The target is a bacterial NAD(P)H:quinone oxidoreductase.

Target sequence: LEMAKVLVLYYSMYGHIETMARAVAEGASKVDGAEVVVKRVPETMPPQLFEKAGGKTQTAPVATQQELADYDAIIFGTPTRFGNMSGQMRTFLDQT

Starting binder sequence: SEAILQEWLDWSRRLLPRWGQLPGDYLPLAIIRRGSDKTYPLVDAPADADEEAVAREAVRRAERAMAEIIAEMN

The two are predicted to dock like this:
């Protein structure tokens, strides 16, 4: 059985995308041959401001850019505004 | 590597036209398989939608999409 490595890669400030990320991970994990990992992109807001803005503390491990090459499929999850992904997700994906 | 990261950025840009057609704030999630031109929307609901109902549908969509992806890999 050939295993498909799947990353659920998300940004969530208030926990809503996190809830969805865990739901899609559950669904994908039901399929034989899928190995699913859930990870978040780094938060870019200073911790004090994140807490003051009402951000939800999250426990998923933080992904690295380099590990993306190891997956066969990626589930991208981000809140959007007018079709644009969050700044945190965009920053994670950008090259320097 | 830069090429791999650019590939994933390019795939995410294929999702944006669909997400850009919706007003306001959204909670989109979609799966992209490397080397495929297919995307599978898993969540495409507004931020104020019924979270429990959206999550239940997301489980079903993810299972279906993953089954198709596994079948294509084999």
């Amino acid at each position: 059985l050939e295993m498909a490595k799947v990353l659920v890669l998300y940004y969530s400030m208030y926990g809503h995308i996190e809830t969805m990320a865990r739901a899609v991970a559950e669904g994908a994990s039901k399929v034989d041959g899928a190995e699913v990992v859930v990870k978040r992109v780094p938060e870019t807001m200073p911790p004090q401001l994140f807490e003051k803005a009402g951000g939800k503390t999250q426990t998923a491990p933080v992904a690295t850019q380099q590990e993306l090459a190891d997956y066969d499929a990626i589930i991208f999850g981000t809140p959007t505004r007018f079709g644009n992904m969050s700044g945190q997700m965009r920053t994670f994906l950008d090259q320097t | 590597s830069e090429a791999i990261l650019q590939e994933w950025l390019d795939w995410s840009r294929r999702l944006l036209p669909r997400w850009g057609q919706l007003p306001g704030d959204y909670l989109p999630l979609a799966i992209i398989r490397r080397g495929s031109d297919k995307t599978y929307p898993l969540v495409d609901a507004p931020a104020d939608a019924d979270e429990e109902a959206v999550a239940r549908e997301a489980v079903r969509r993810a299972e279906r999409a993953m089954a198709e992806i596994i079948a294509e890999m084999n």

All structures and binding effects described here were predicted by computation, not measured.

## Variant 1: E51→H

In the binder's second helix, E51 formed a hydrogen bond with target H16 and lay against T19 and M20. The swap E51→H left predicted binding essentially unchanged. Histidine touched H16 and M20 without making the hydrogen bond, which suggested that this bond was dispensable. The starting design remained the parent sequence, the base for further swaps.

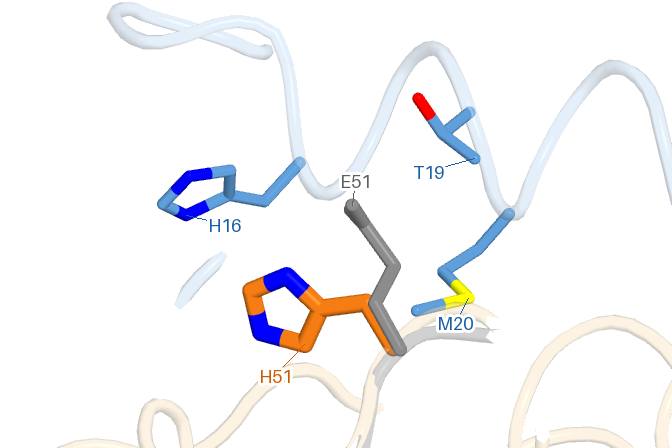
E51→H beside target H16, T19 and M20, with the old side chain in gray, the new one in orange and target residues in blue. Dashes in these pictures mark polar contacts in a single prediction; the description keeps to bonds found in a majority of the models.

## Variant 2: G20→E

The swap G20→E added an acidic side chain to the binder's first helix, where glycine had only grazed target G83. The calculation showed no real preference between the two. Glutamate reached target S86 and formed a salt bridge with R90, so the new contacts did not explain the flat result. The swap was not kept.

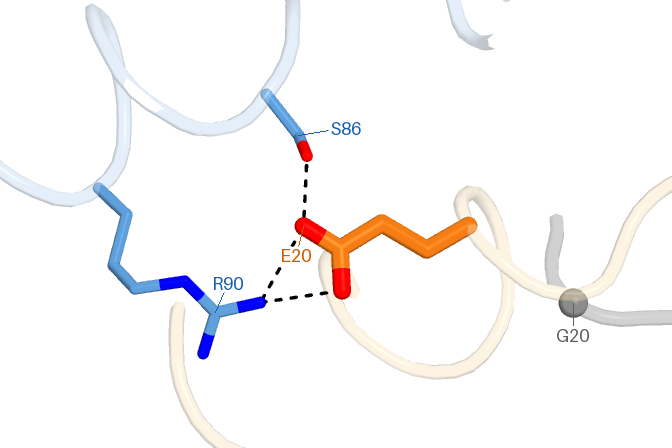
G20→E with target S86 and R90, the old binder superimposed on the new pose.

## Variant 3: E2→D

E2→D shortened a side chain at the start of the binder's first helix that had no lasting contact with the target. Predicted binding stayed about the same. Aspartate also made no stable contact and preserved the charge, probably leaving the interface little to respond to. The parent sequence stood.

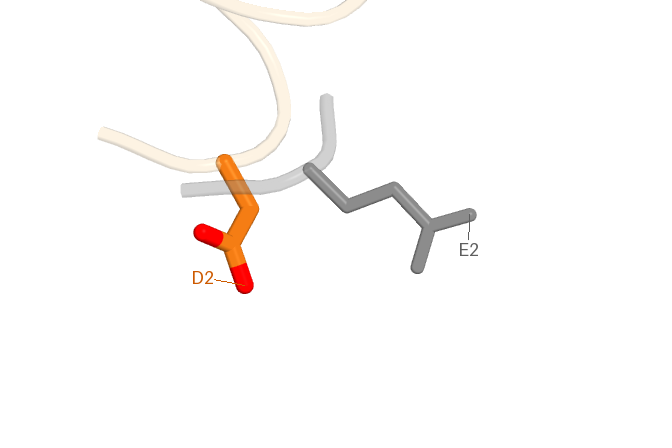
E2→D, with the old binder superimposed on the new pose and no target residue near enough to show.

## Variant 4: L42→K

L42, on the binder's second strand, rested against target V24 and I75. With L42→K, predicted binding was much weaker. Lysine found no steady partner, and despite some new contacts elsewhere, the backbone hydrogen bond from binder Y26 to target T80 disappeared. A charged side chain was probably a poor substitute for leucine's close fit against these nonpolar residues. Leucine was retained.

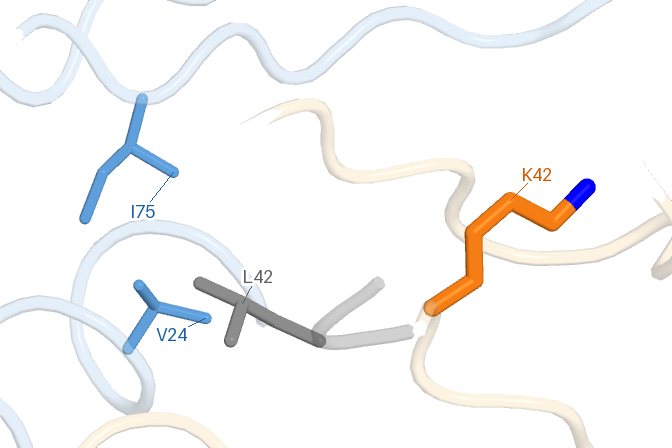
L42→K with target V24 and I75.

## Variant 5: L42→W

L42→W replaced the same leucine, next to target V24 and I75, with a large aromatic residue. The calculation disfavored it. Tryptophan made no lasting target contact, and binder I31 and V43 lost their contacts with target A73 and M20. Hydrophobicity alone was apparently not enough, and shape mattered too. The swap was dropped.

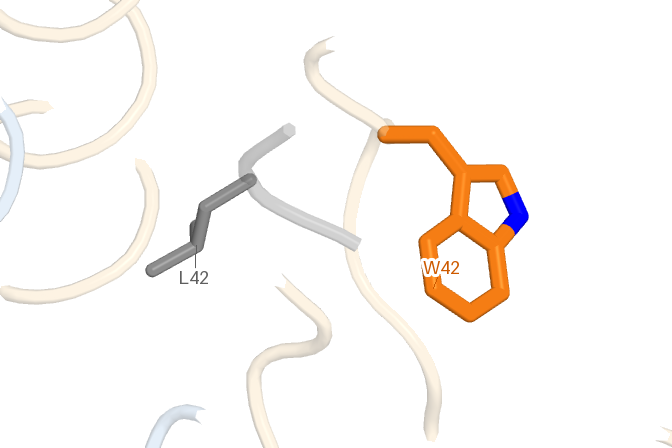
L42→W, with the old binder superimposed on the new pose and no target residue within drawing range.

## Variant 6: A62→I

A62 in the binder's second helix sat against V24 and G27 of a target helix. A62→I was strongly disfavored by the calculation. Isoleucine touched target G27, A28 and I75, but binder L42 lost V24 and binder V59 lost E26. A target glycine lets helices approach closely, and the branched side chain probably crowded that fit. Alanine stayed.

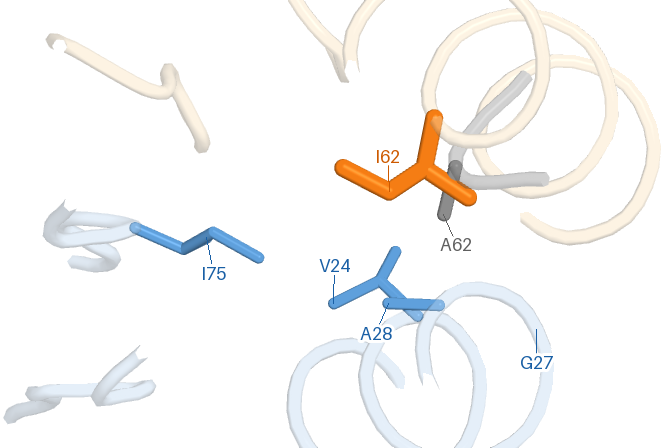
A62→I among target V24, G27, A28 and I75.

## Variant 7: S12→M

S12→M lengthened a side chain in the binder's first helix that had only brushed target M85 and L93. Predicted binding was stronger. Methionine settled against target F76 and L93. Binder L16 gained contact with F76, while binder W8 and I32 lost it. The flexible, nonpolar chain probably filled hydrophobic space that the small, polar serine had left open. This variant became the parent sequence.

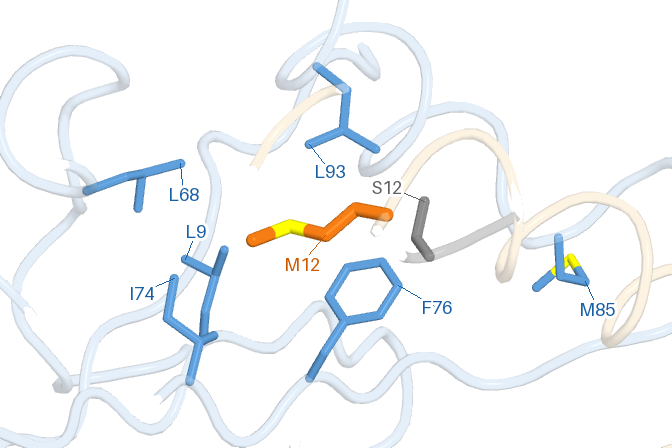
S12→M with target L9, L68, I74, F76, M85 and L93.

## Variant 8: V59→A

In the binder's second helix, V59 leaned on target A23 and E26. Trimming it with V59→A made predicted binding weaker. Alanine only skimmed target A23, V24 and G27, and binder A62 lost its contact with G27. Valine's extra bulk seemed to help seat one helix against the other, and it was retained.

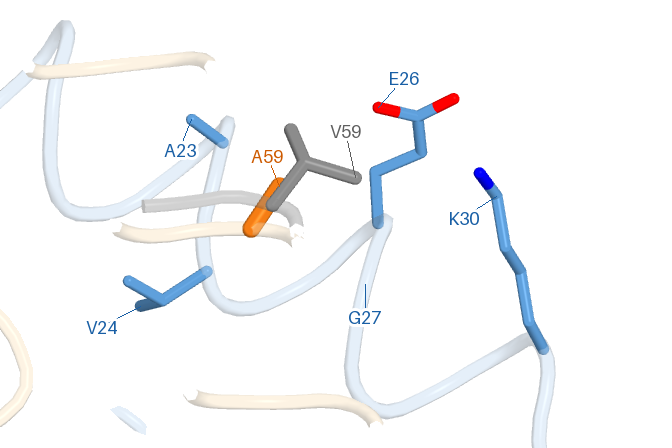
V59→A facing target A23, V24, E26, G27 and K30.

## Variant 9: L16→I

L16, in the binder's first helix, touched target F76, S86, M89 and R90. The swap to its isomer, L16→I, was disfavored by the calculation. Isoleucine met target M85 instead of those residues, and a new backbone hydrogen bond between binder G24 and target F82 did not compensate. Isoleucine branches closer to the backbone and probably could not reach the same surface. The parent sequence kept leucine.

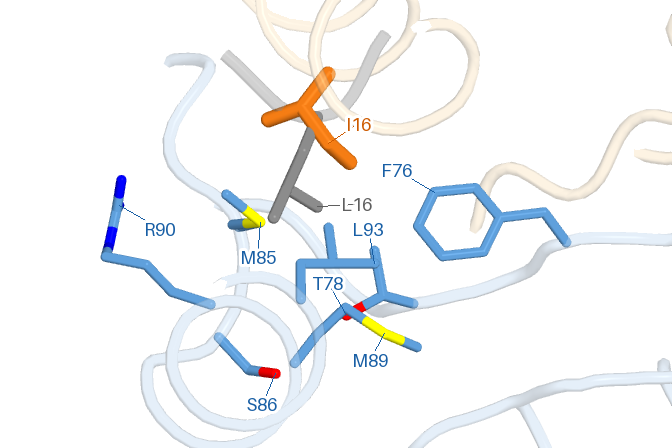
L16→I with target F76, T78, M85, S86, M89, R90 and L93.

## Variant 10: W19→T

W19→T put a small polar residue in the binder's first helix, where tryptophan had covered target F76, G77 and T78. Predicted binding came out weaker. Threonine held no steady contact, and the binder's following loop rearranged its contacts, with Y26 and P28 losing their backbone hydrogen bonds to target T80 and T78. The large ring may have both covered the target and braced that loop. The swap was discarded.

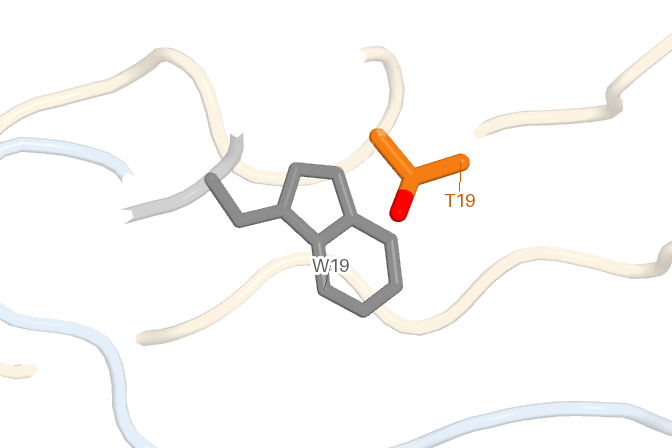
W19→T, with the old binder superimposed on the new pose and no target residue close enough to appear.

## Variant 11: Y26→L

Y26, in the binder loop before the first strand, shared a backbone hydrogen bond with target T80. The calculation disfavored Y26→L. Leucine made only glancing contact with target P79 and T80, and the bond was gone. Although either residue could form a backbone bond, tyrosine may have held the loop in a better position for it. Tyrosine stayed.

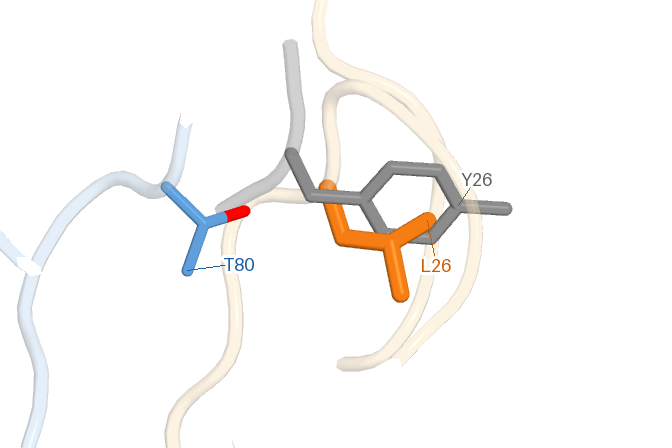
Y26→L next to target T80.

## Variant 12: Q21→S

Binder Q21, in the first helix, was only lightly in touch with target F82. After Q21→S, predicted binding was effectively the same. Serine had no stable target contact, suggesting that glutamine's marginal one had contributed little. The parent sequence was left as it was.

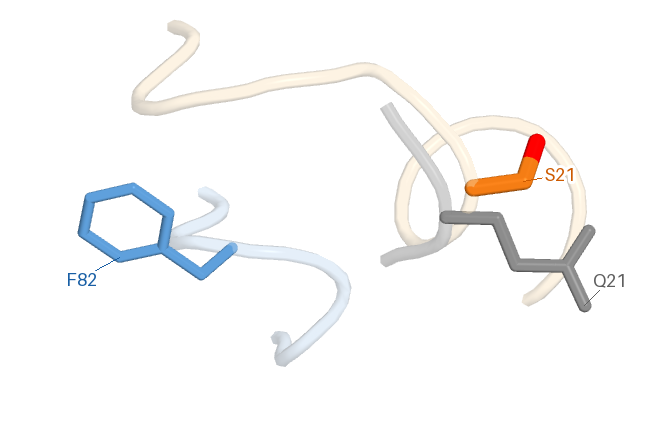
Q21→S near target F82.

## Variant 13: P28→Y

P28→Y altered the binder loop where proline lay against target T80 and made a backbone hydrogen bond with T78. This variant had weaker predicted binding. Tyrosine preserved the hydrogen bond but lost the T80 contact, and binder L16, W19 and I32 lost contacts along the target strand, though others appeared elsewhere. Proline's compact, rigid ring probably suited the approach to the binder's first strand. It was retained.

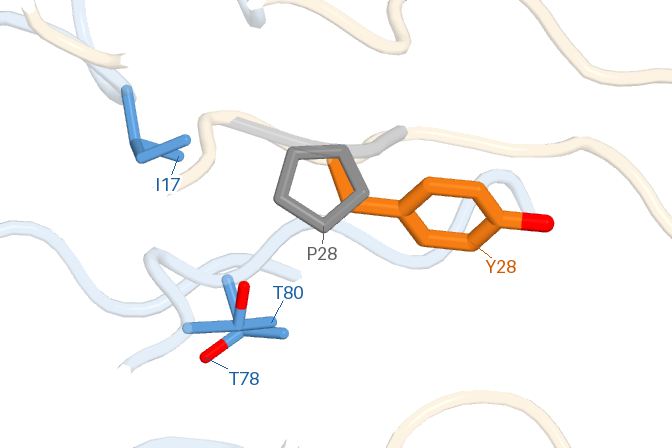
P28→Y with target I17, T78 and T80.

## Variant 14: M66→H

M66, in the binder's second helix, nestled among target V6, A28, V31 and A34. Predicted binding was far weaker with M66→H. Histidine touched the same residues and even added a hydrogen bond to the A28 backbone, while binder I70 lost target V31 and G33. Burying a rigid, polar ring in this nonpolar pocket probably cost more than the bond returned. Methionine stayed in place.

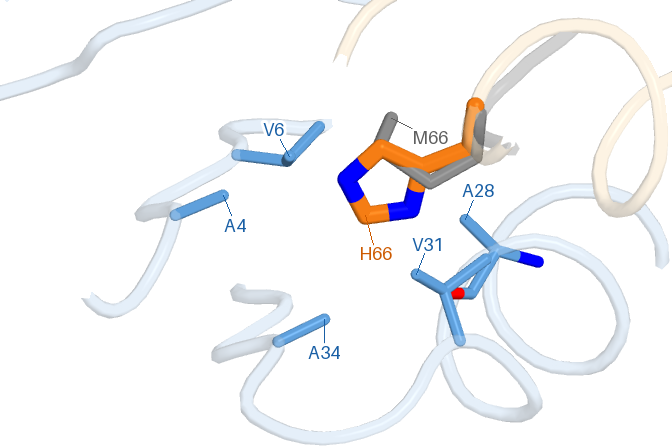
M66→H among target A4, V6, A28, V31 and A34.

## Variant 15: E51→W

E51→W returned to the binder glutamate that bonded to target H16 and touched T19 and M20. The calculation disfavored this swap by a wide margin. Tryptophan kept only the M20 contact. Since histidine had given up the hydrogen bond without penalty, the likelier causes were the bulk of the ring or the complete loss of contact with H16. The swap was not carried forward.

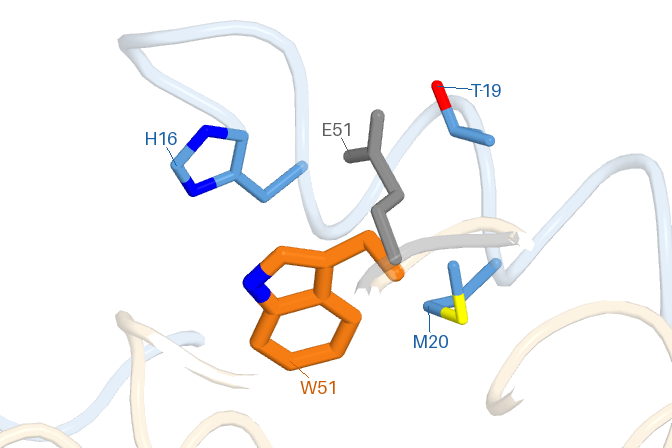
E51→W beside target H16, T19 and M20.

## Variant 16: G20→E

G20→E was tried again, now in the parent sequence containing M12, where binder G20 made a backbone hydrogen bond with target G83. The calculation favored the swap. Glutamate formed the salt bridge with target R90 as before, and this time it also hydrogen-bonded to S86. Binder W11 gained contacts with target I74 and F76.

The acidic side chain complemented a hydroxyl and a positive charge on the target helix. Because the same swap had been neutral alongside S12, its benefit seemed to depend on M12, perhaps through a shift in how the binder's first helix sat. This variant became the parent sequence.

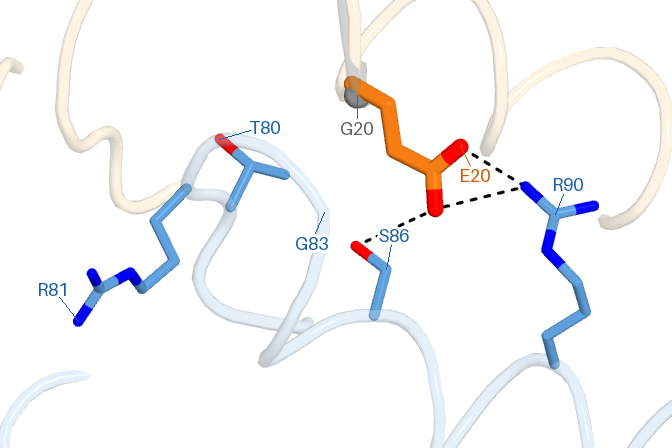
G20→E with target T80, R81, G83, S86 and R90.

## Variant 17: L5→E

L5, early in the binder's first helix, lay against target Q65 and L68. L5→E gave weaker predicted binding. Glutamate kept no steady contact, probably because its charge favored water over the surface that leucine had covered. The swap was set aside.

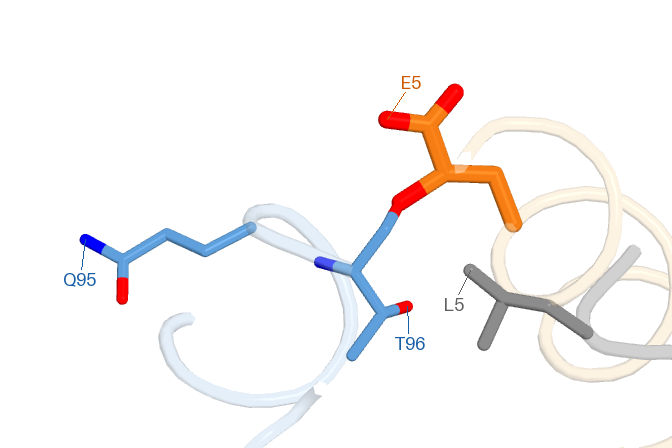
L5→E with target Q95 and T96, the old binder superimposed on the new pose.

## Variant 18: L42→F

L42→F placed phenylalanine where the binder's leucine met target V24 and I75. Predicted binding became much weaker. The ring made no lasting target contact, binder I31 lost target A73, and binder W11 lost I74 and F76. Lysine, tryptophan and phenylalanine had all failed to reproduce leucine's contacts, pointing to a need for a compact aliphatic shape. The parent sequence was unchanged.

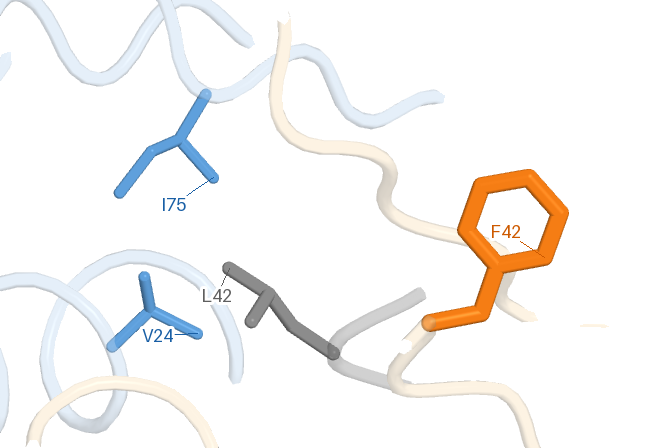
L42→F with target V24 and I75.

## The final design

The best design was variant 16, which carried S12→M and G20→E. Its predicted binding was stronger than that of the starting design, and its interface was modelled with confidence.

Final binder sequence: SEAILQEWLDWMRRLLPRWEQLPGDYLPLAIIRRGSDKTYPLVDAPADADEEAVAREAVRRAERAMAEIIAEMN

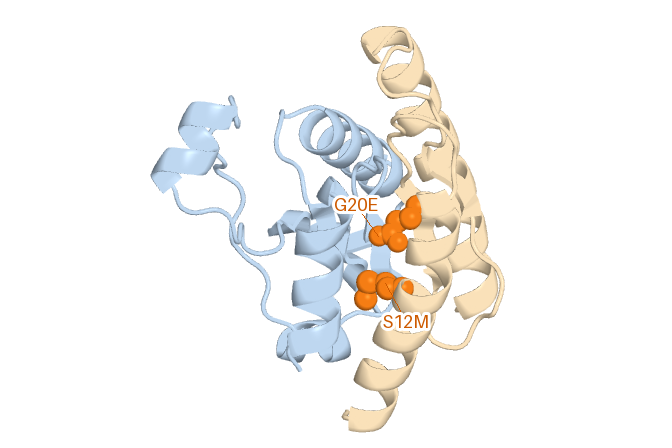
The whole final complex, with the target in pale blue, the binder in pale orange and side chains that differ from the start as orange spheres.

## What this target wants from a binder

The predictions favored a binder that paired its backbone with the target's and surrounded that pairing with well-fitted nonpolar side chains. Binder Y26, P28, A30, I32 and R34 made backbone hydrogen bonds along target T80, T78, F76, I74 and D72. Tyrosine at 26 and proline at 28 were preferred to the replacements tried.

In the binder's first helix, the calculation favored leucine at 5 against target Q65 and L68, methionine at 12 against F76 and L93, leucine at 16, and tryptophan at 19 over F76 and T78. With M12 present, it also favored glutamate at 20 for target S86 and R90.

Across the target helix bearing V24 and G27, side-chain size and shape appeared decisive. The predictions preferred binder leucine at 42, valine at 59, a small alanine at 62 and a flexible, nonpolar methionine at 66. Binder position 51, by target H16, accepted glutamate or histidine, and the modest swaps at peripheral positions 2 and 21 made no appreciable difference.

The changes most strongly disfavored were lysine or phenylalanine at binder position 42, added bulk at 62, tryptophan at 51 and a polar ring at 66. The predictions also argued against tryptophan at 42, isoleucine at 16, a negative charge at 5 and smaller side chains at 19 or 59. A new hydrogen bond or salt bridge did not by itself ensure stronger predicted binding, and appeared to help only when the surrounding side chains also fitted.